# Side-chain replacements in a nanobody designed against a HEPN domain protein

The target is a HEPN domain protein from Syntrophaceticus schinkii.

Target sequence: MEKDTLIIYWVETANRDYETMLNLYKSRDYLWSLFIGHLVIEKLIKAVYVKNINDNPPRTHDLLRLAERAKIHTTEEQKDTLDLITTFNLKSASK

Starting nanobody (numbered sequentially, like the target): EVQLVESGGGLVQAGGSLRLSCVASGITIGSSAMAWYRQPPGNERDWVATIFKRFTLYADSVKGRFTVSRDNAKNTLYLQMNSLEPEDTATYYCWDFGRQIWGQGTLVTVSS

Co-folded model of the target and the binder:
Amino acid sequence: MEKDTLIIYWVETANRDYETMLNLYKSRDYLWSLFIGHLVIEKLIKAVYVKNINDNPPRTHDLLRLAERAKIHTTEEQKDTLDLITTFNLKSASK
Amino acid sequence: EVQLVESGGGLVQAGGSLRLSCVASGITIGSSAMAWYRQPPGNERDWVATIFKRFTLYADSVKGRFTVSRDNAKNTLYLQMNSLEPEDTATYYCWDFGRQIWGQGTLVTVSS
Repeated sequence: MEKDTLIIYWVETANRDYETMLNLYKSRDYLWSLFIGHLVIEKLIKAVYVKNINDNPPRTHDLLRLAERAKIHTTEEQKDTLDLITTFNLKSASK
Repeated sequence: EVQLVESGGGLVQAGGSLRLSCVASGITIGSSAMAWYRQPPGNERDWVATIFKRFTLYADSVKGRFTVSRDNAKNTLYLQMNSLEPEDTATYYCWDFGRQIWGQGTLVTVSS
């Protein structure tokens, strides 16, 4: 898959997930809304990675590691949030 | 028909501030992710920041000095640059992830 096509794929699927996240939040499904929000962020980070680095991003759900490899700056507060979302994603996927 | 046009570049002394604008036509800026890149003289184009909906991402190199934002009513993307350093000297480009297009660039020169 070409680099440009992969970038568009990640951004378009992030758009779809963003709408799902908003709908879940509106229906007060806050845990599922947070889980889908993780997918939005992951896809956005992957799009940035593919654009900036190469078309083979690490196959990981660890958002902090992915952001670090893409040279995306994270504050300590953002790092804690990404770790929490990553942990929640693992627990939610078991259900 | 689809265009991104940057403006607001210029000469500024180190420690100063500058606000760049990127006006979009033929597309709606809120429909996709958008980014700022910069190309220092004699170097490759480096990523600076990305905005998607409420989410913003920044390069380590601009650590809390730069802020990306947008005004959907004006179909305009902004980059607020504070505490500028000579290393920030570059041509700044906006980029749209959805249409895969660049603007023409605006030159920022930071003198010591």

All structures and changes in binding described here are computational predictions, not laboratory measurements.

1. The first mutant carries F52Y in CDR2, and its predicted affinity is higher than that of the starting design. The binder's Phe52 lay against target Ala14, Asn15, Val40 and Leu44. Tyr52 stays against Leu44 and forms hydrogen bonds to the backbone of Ala14 and Asn15 and to the Asn15 side chain. A ring tipped with a hydroxyl seems to suit this partly greasy, partly polar site, even though some contact with Val40 is lost. This mutant becomes the reference, the best design so far, from which subsequent mutants are made and against which they are judged.

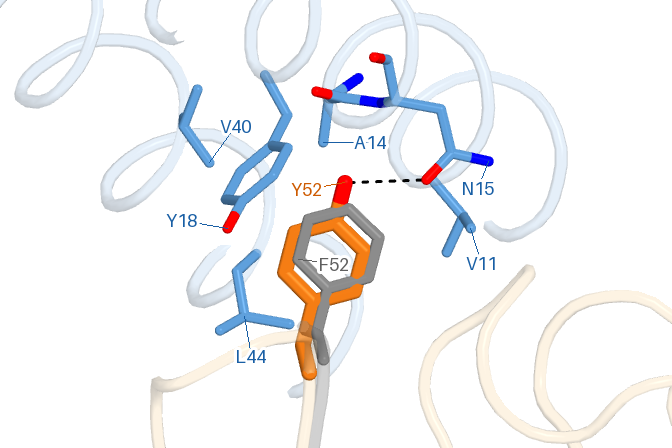
F52Y near target Ala14, Asn15, Val40 and Leu44, with the old side chain in gray, the new one in orange and target residues in blue. The close-ups each come from a single predicted structure, whose polar contacts are dashed; the text goes by what most predictions agree on, which may be fewer bonds.

2. Combining T50A, Y52R and L57D in CDR2 makes predicted affinity far lower. In the reference, binder Thr50 meets target Val48, Tyr52 meets Leu44, and Leu57 meets Leu44 and Ile72. The mutant cannot be placed reliably on the target. Bringing charges to this hydrophobic surface is a plausible cause, although the replacements cannot be judged separately.

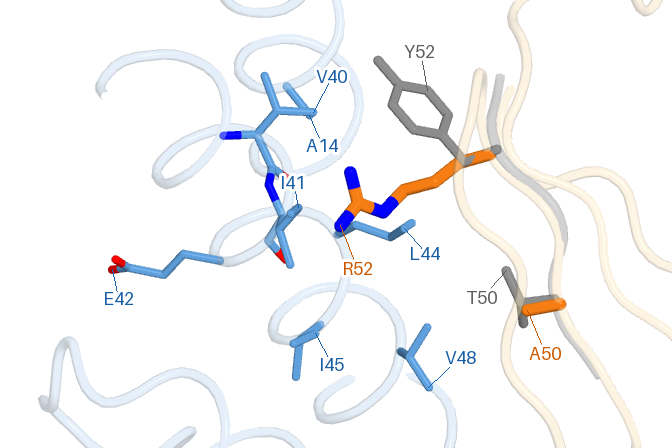
Y52R and T50A overlaid on the reference pose, near target Val40, Leu44 and Val48.

3. With S31R in CDR1, predicted affinity is essentially unchanged. Binder residue 31 forms a hydrogen bond to target Asn15 through its backbone, which serine and arginine do equally well. The longer side chain finds no partner here, and the reference keeps serine.

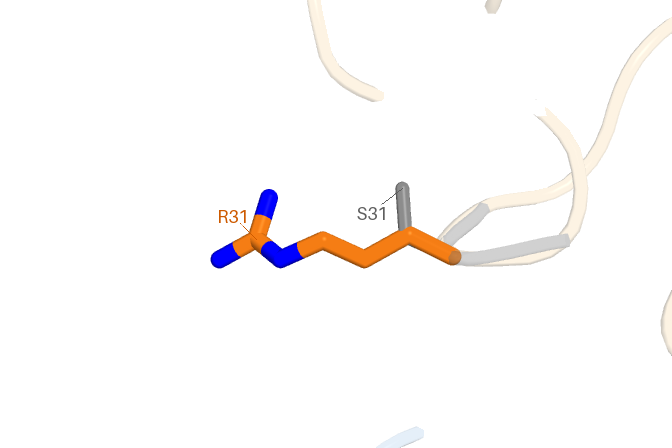
S31R, with no target residue near enough to be drawn.

4. F55D in CDR2 gives a far lower predicted affinity. The binder's Phe55 rests against target Ile41, whereas the aspartate mutant has no dependable binding arrangement. A short, charged side chain probably cannot cover the isoleucine and would be costly to withdraw from water.

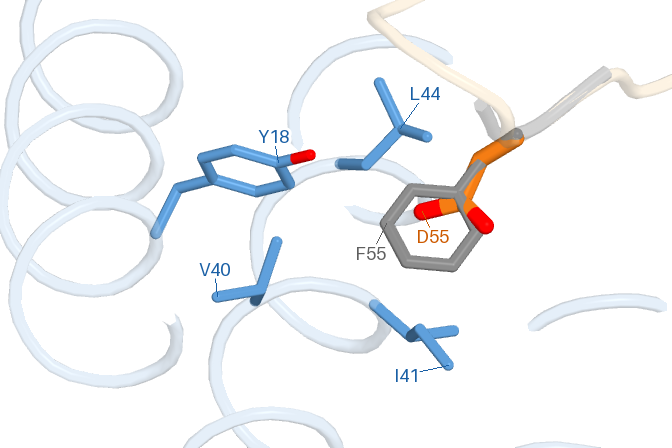
F55D overlaid on the reference pose, near target Tyr18, Val40, Ile41 and Leu44.

5. Y52F and K53P in CDR2, together with F97L in CDR3, leave predicted affinity far lower, and the position of the binder becomes uncertain. The first replacement removes the hydroxyl gained in mutant 1, and the second removes a lysine lying against target Tyr18. The third shrinks a ring that spans target Ile7, Val11, Ala47, Val48 and Lys51. Because the starting design had a defined pose with Phe52, suspicion falls mainly on the other two.

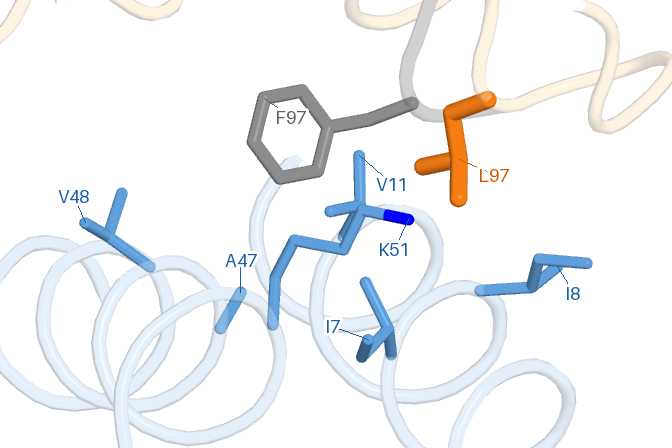
F97L among target Ile7, Val11, Ala47, Val48 and Lys51.

6. For Y58E in CDR2 with F97L and G98P in CDR3, predicted affinity is again far lower, and no trustworthy complex emerges. In the reference, binder Tyr58 pairs backbone to backbone with target His73, an interaction that glutamate could in principle keep, and Gly98 only grazes target Ile8. Losing the Phe97 ring or stiffening the neighbouring backbone with proline could each be responsible.

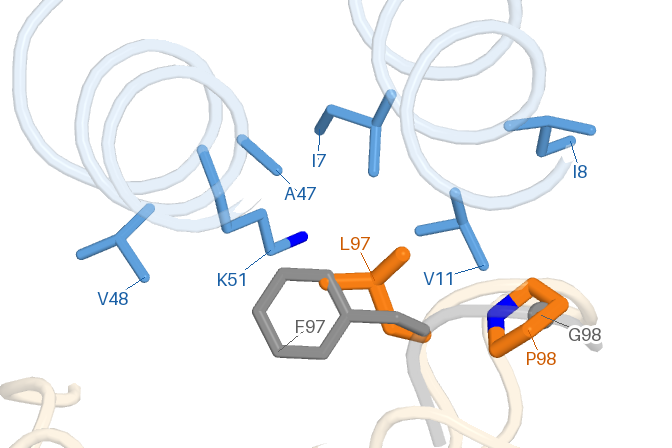
F97L and G98P near target Ile7, Ile8, Val11 and Val48.

7. The mutant bearing S32T in CDR1 with Y52L and T56N in CDR2 has lower predicted affinity. It adopts a different pose, with binder Leu52 against target Asp29 and Trp32. Binder residue 32 loses its faint contact with target Val11, and residue 56 has no consistent partner before or after. Leucine cannot reproduce the hydrogen bonds of Tyr52, which may contribute to the move.

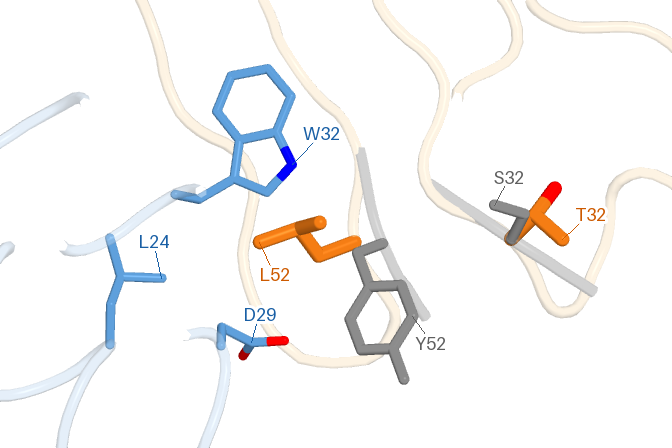
Y52L and S32T near target Leu24, Asp29 and Trp32, with the earlier binder overlaid on the new pose.

8. Predicted affinity is far lower when S32A, Y52E and L57R are introduced together. The mutant has no well-defined pose in which to inspect contacts. Binder Ser32 contributed little, but Tyr52 and Leu57 both covered target Leu44. As in mutant 2, these two positions receive charges, now with the signs reversed, which suggests that neither arrangement suits the nonpolar surface.

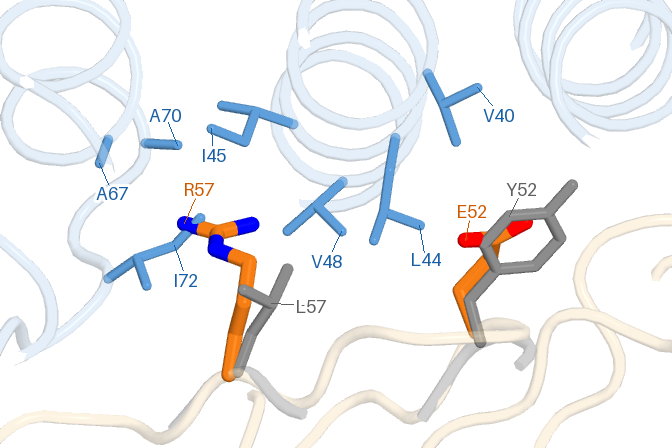
Y52E and L57R overlaid on the reference pose, near target Val40, Leu44, Val48 and Ile72.

9. Pairing T56P with F97L results in far lower predicted affinity and an unresolved binding mode. Binder Thr56 has no lasting target contact, whereas Phe97 reaches across target Ile7, Val11, Ala47, Val48 and Lys51. F97L recurs from mutants 5 and 6 and is a likely cause. Each time, however, it comes with a proline that could distort a loop.

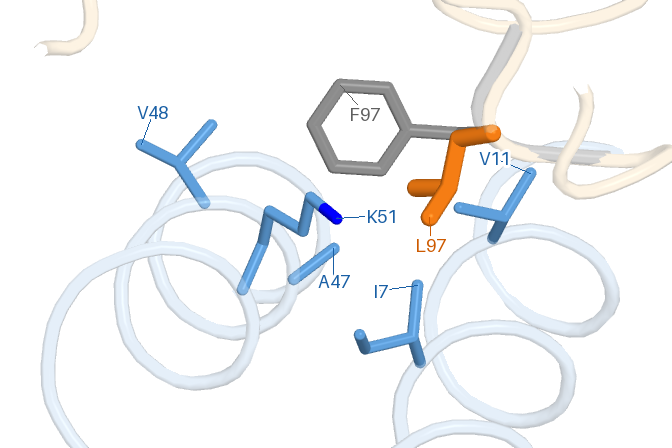
F97L overlaid on the reference pose, near target Ile7, Val11, Ala47, Val48 and Lys51.

10. L57Y alone makes predicted affinity far lower. The binder's Leu57 sits against target Leu44 and Ile72, and with tyrosine there the binder no longer docks convincingly. The site appears to favor a compact aliphatic side chain and may lack room for a rigid ring with a polar tip.

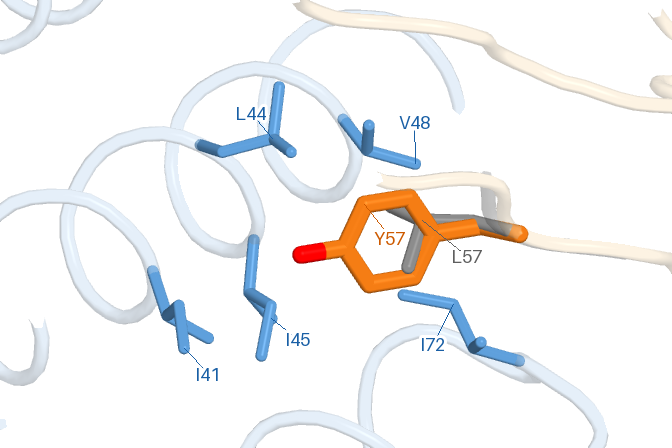
L57Y overlaid on the reference pose, near target Leu44, Ile45, Val48 and Ile72.

11. The F55Y mutant has far lower predicted affinity. Only a hydroxyl is added to the binder ring that contacts target Ile41, yet no reliable pose remains. The contacts do not explain so large an effect, although the hydroxyl may be crowded or lack a partner. The same replacement that helps at position 52 is thus unfavorable three residues away.

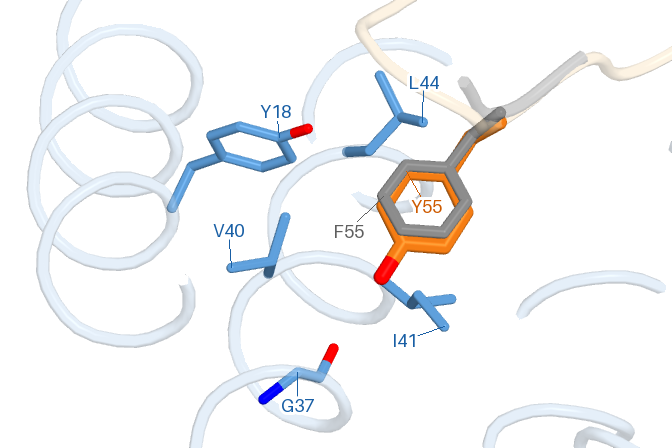
F55Y overlaid on the reference pose, near target Tyr18, Gly37, Val40 and Ile41.

12. With K53M in CDR2 and W95Y and Q100R in CDR3, predicted affinity is far lower and the complex is poorly defined. In the reference, binder Lys53 lies along target Tyr18 and Trp95 against Lys51. Binder Gln100 touches target Asp4 and Ile8 and forms a hydrogen bond to the Asp4 backbone. Arginine might be expected to suit the nearby aspartate, but any benefit is hidden in this combination, and no single cause can be assigned.

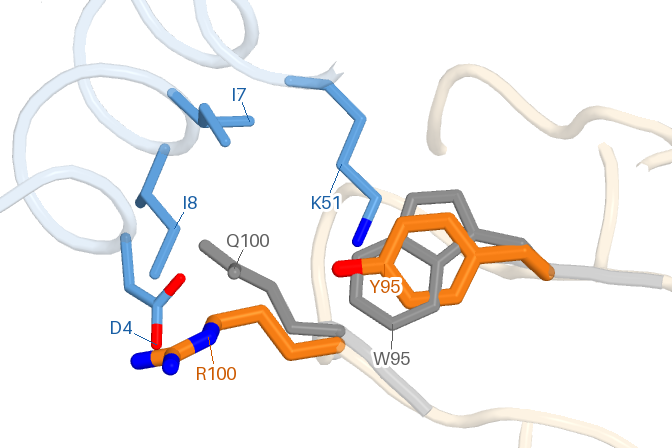
Q100R and W95Y overlaid on the reference pose, near target Asp4, Ile8 and Lys51.

13. S32T, Y52N and G98V together give far lower predicted affinity, with no settled placement of the binder. Its Ser32 and Gly98 had only marginal contacts, with target Val11 and Ile8 respectively, so the loss of Tyr52 is the most obvious suspect. Asparagine can form hydrogen bonds, but is probably too short to bridge target Leu44 and Asn15.

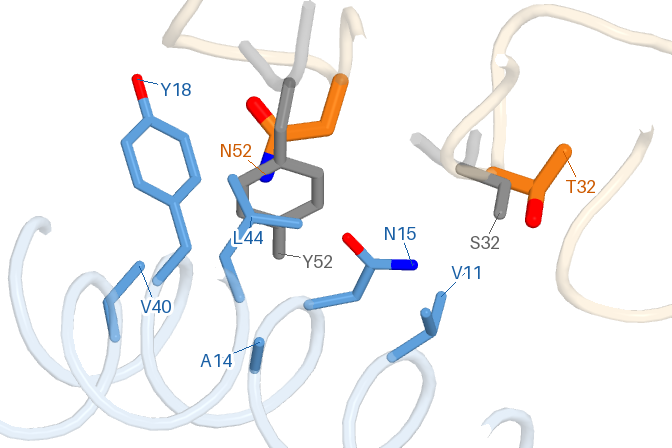
Y52N and S32T near target Val11, Ala14, Asn15 and Leu44.

14. For K53R and A59S in CDR2, predicted affinity is higher. Binder Lys53 simply lay against target Tyr18. Arg53 keeps that contact and adds a hydrogen bond to Asn15 and a salt bridge to Glu19, as its broad guanidinium group can engage several polar partners. Binder residue 59 merely brushes target Lys71 and His73, whether alanine or serine. The contacts therefore point to arginine, although it is not tested alone. Both replacements enter the reference.

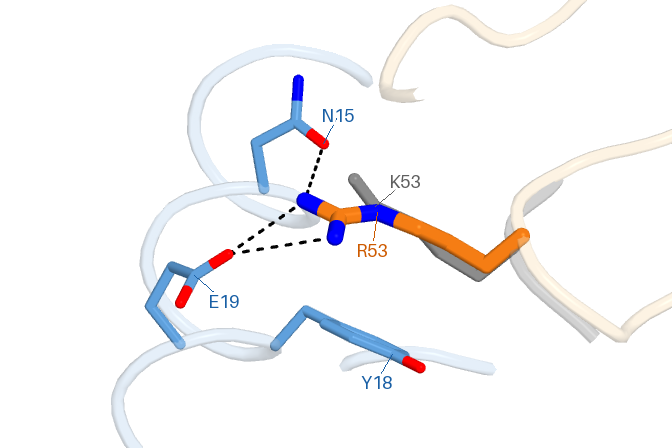
K53R beside target Asn15, Tyr18 and Glu19.

15. Adding S31R in CDR1 with F97Y and G98L in CDR3 yields a higher predicted affinity. Binder Arg31 retains the backbone hydrogen bond to target Asn15, and now also lies against that residue and forms a salt bridge to Glu19. Tyr97 preserves the contacts of Phe97. Leu98 covers target Ile8, Val11 and Glu12, where glycine scarcely reached Ile8, and binder Tyr52 regains contact with target Val40. The added nonpolar coverage and the salt bridge may both contribute, though S31R alone made no difference in mutant 3. All three replacements are carried into the reference.

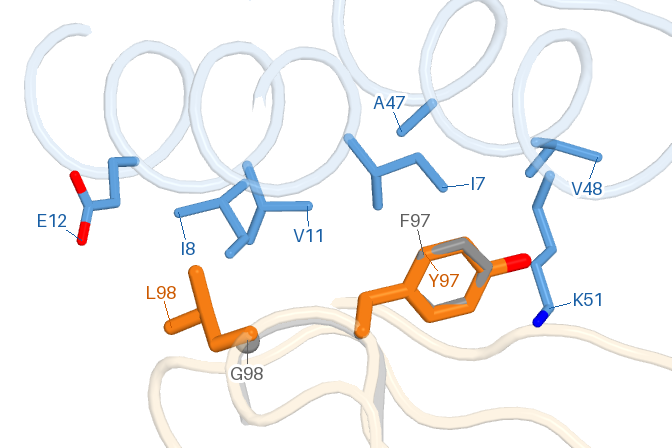
F97Y and G98L against target Ile7, Ile8, Val11, Glu12, Val48 and Lys51.

16. R31H with Y97V brings predicted affinity far lower. Binder His31 has no persistent target contact, so the links to target Asn15 and Glu19 disappear. Val97 only skims target Ile7, Ile8 and Val11 and no longer reaches Ala47, Val48 or Lys51. Elsewhere, binder Thr50 loses Val48, Tyr52 loses Val40, and Asp60 exchanges its hydrogen bond to target His73 for a backbone bond to Lys71. The whole interface appears to shift, and either replacement could contribute.

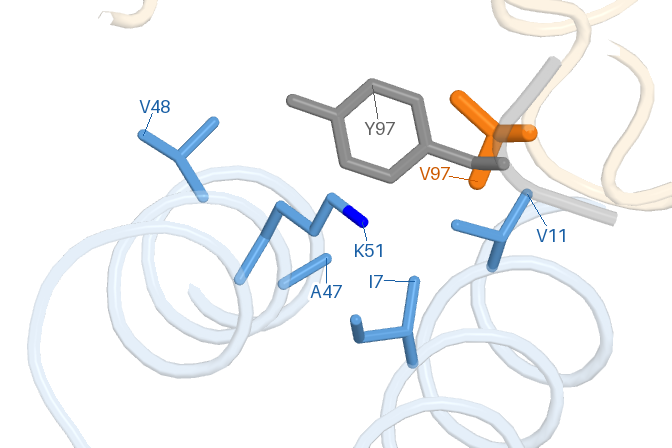
Y97V near target Ile7, Val11, Ala47, Val48 and Lys51.

17. The CDR3 mutant carrying Y97L and Q100S shows far lower predicted affinity. Binder Leu97 holds on to target Ile7 and Val11 but loses Ala47, Val48 and Lys51. Ser100 forms a hydrogen bond to target Asp4 but gives up Ile8. Binder Tyr37, Thr50 and Leu98 also lose contact with target Lys51, Val48 and Ile8, respectively. Leucine seems to cover only one side of the site spanned by the ring, and the new hydrogen bond does not compensate.

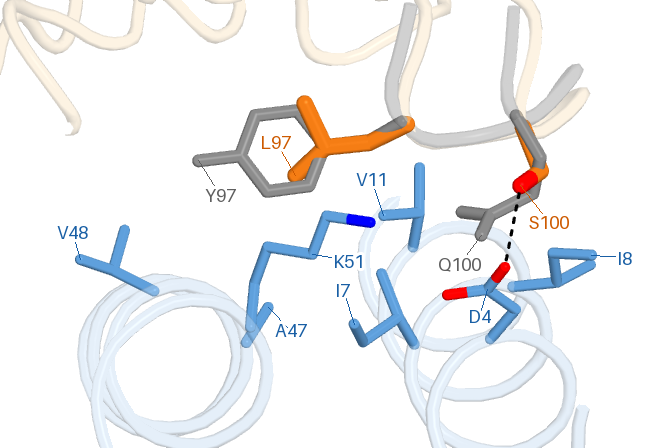
Y97L and Q100S near target Asp4, Ile7, Ile8, Val11, Val48 and Lys51.

18. With Y97N alone, predicted affinity is far lower, and the binder finds no credible pose. A small polar amide replaces the ring that covered target Ile7, Val11, Ala47, Val48 and Lys51. This isolates binder position 97 as important and, together with the leucine and valine mutants, suggests that the site needs a large, flat, mostly nonpolar side chain.

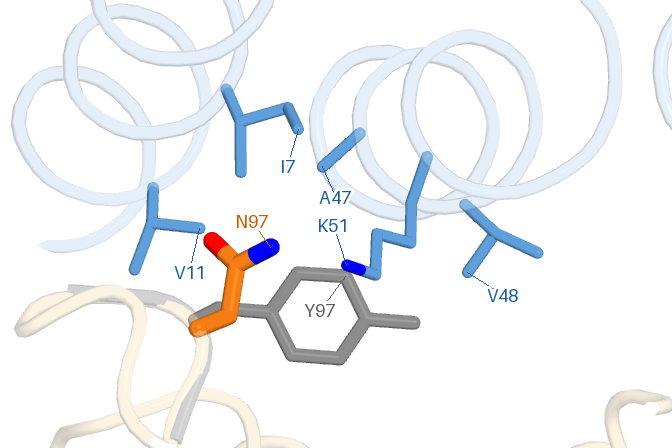
Y97N overlaid on the reference pose, near target Ile7, Val11, Ala47, Val48 and Lys51.

The best design overall is mutant 15, which carries S31R, F52Y, K53R, A59S, F97Y and G98L. Its predicted affinity is far higher than that of the starting nanobody, and its interface is modelled with confidence.

Final sequence: EVQLVESGGGLVQAGGSLRLSCVASGITIGRSAMAWYRQPPGNERDWVATIYRRFTLYSDSVKGRFTVSRDNAKNTLYLQMNSLEPEDTATYYCWDYLRQIWGQGTLVTVSS

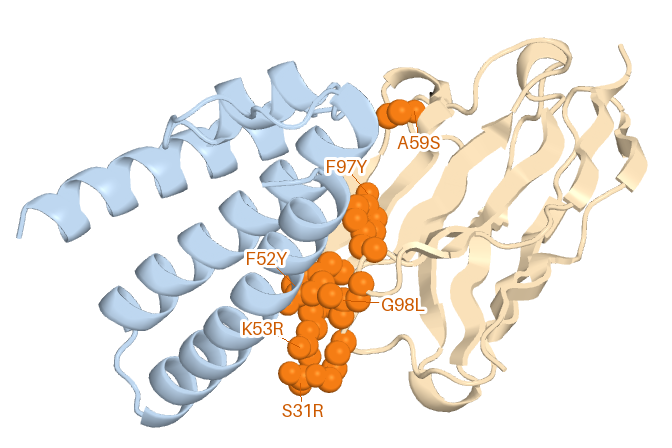
The final complex, with the target in pale blue, the binder in pale orange and the side chains that differ from the start as orange spheres.

The predictions favor a binder that closely covers the hydrophobic surface of the target's helices. Binder position 97 calls for phenylalanine or tyrosine across target Ile7, Val11, Ala47, Val48 and Lys51, and leucine at 98 extends the coverage over Ile8. Tyrosine is preferred at 52, where it joins contact with target Leu44 to hydrogen bonds at Ala14 and Asn15. Phenylalanine at 55 suits target Ile41, and leucine at 57 suits Leu44 and Ile72.

At the polar edge, the best design places arginines at binder positions 31 and 53 near target Asn15, Tyr18 and Glu19, with Arg31 holding the salt bridge to Glu19 in the final model. It also retains binder Tyr37, Trp95 and Trp102 around target Lys51, Trp47 against Val48, Asn52 and Ile72, and the hydrogen bonds from binder Tyr58 and Asp60 to target His73.

The predictions disfavor aspartate or tyrosine at binder position 55, tyrosine at 57 and asparagine at 97. On the weaker evidence of combined replacements, they also argue against charges at 52 and 57, aliphatic side chains at 97, and new prolines in the binding loops.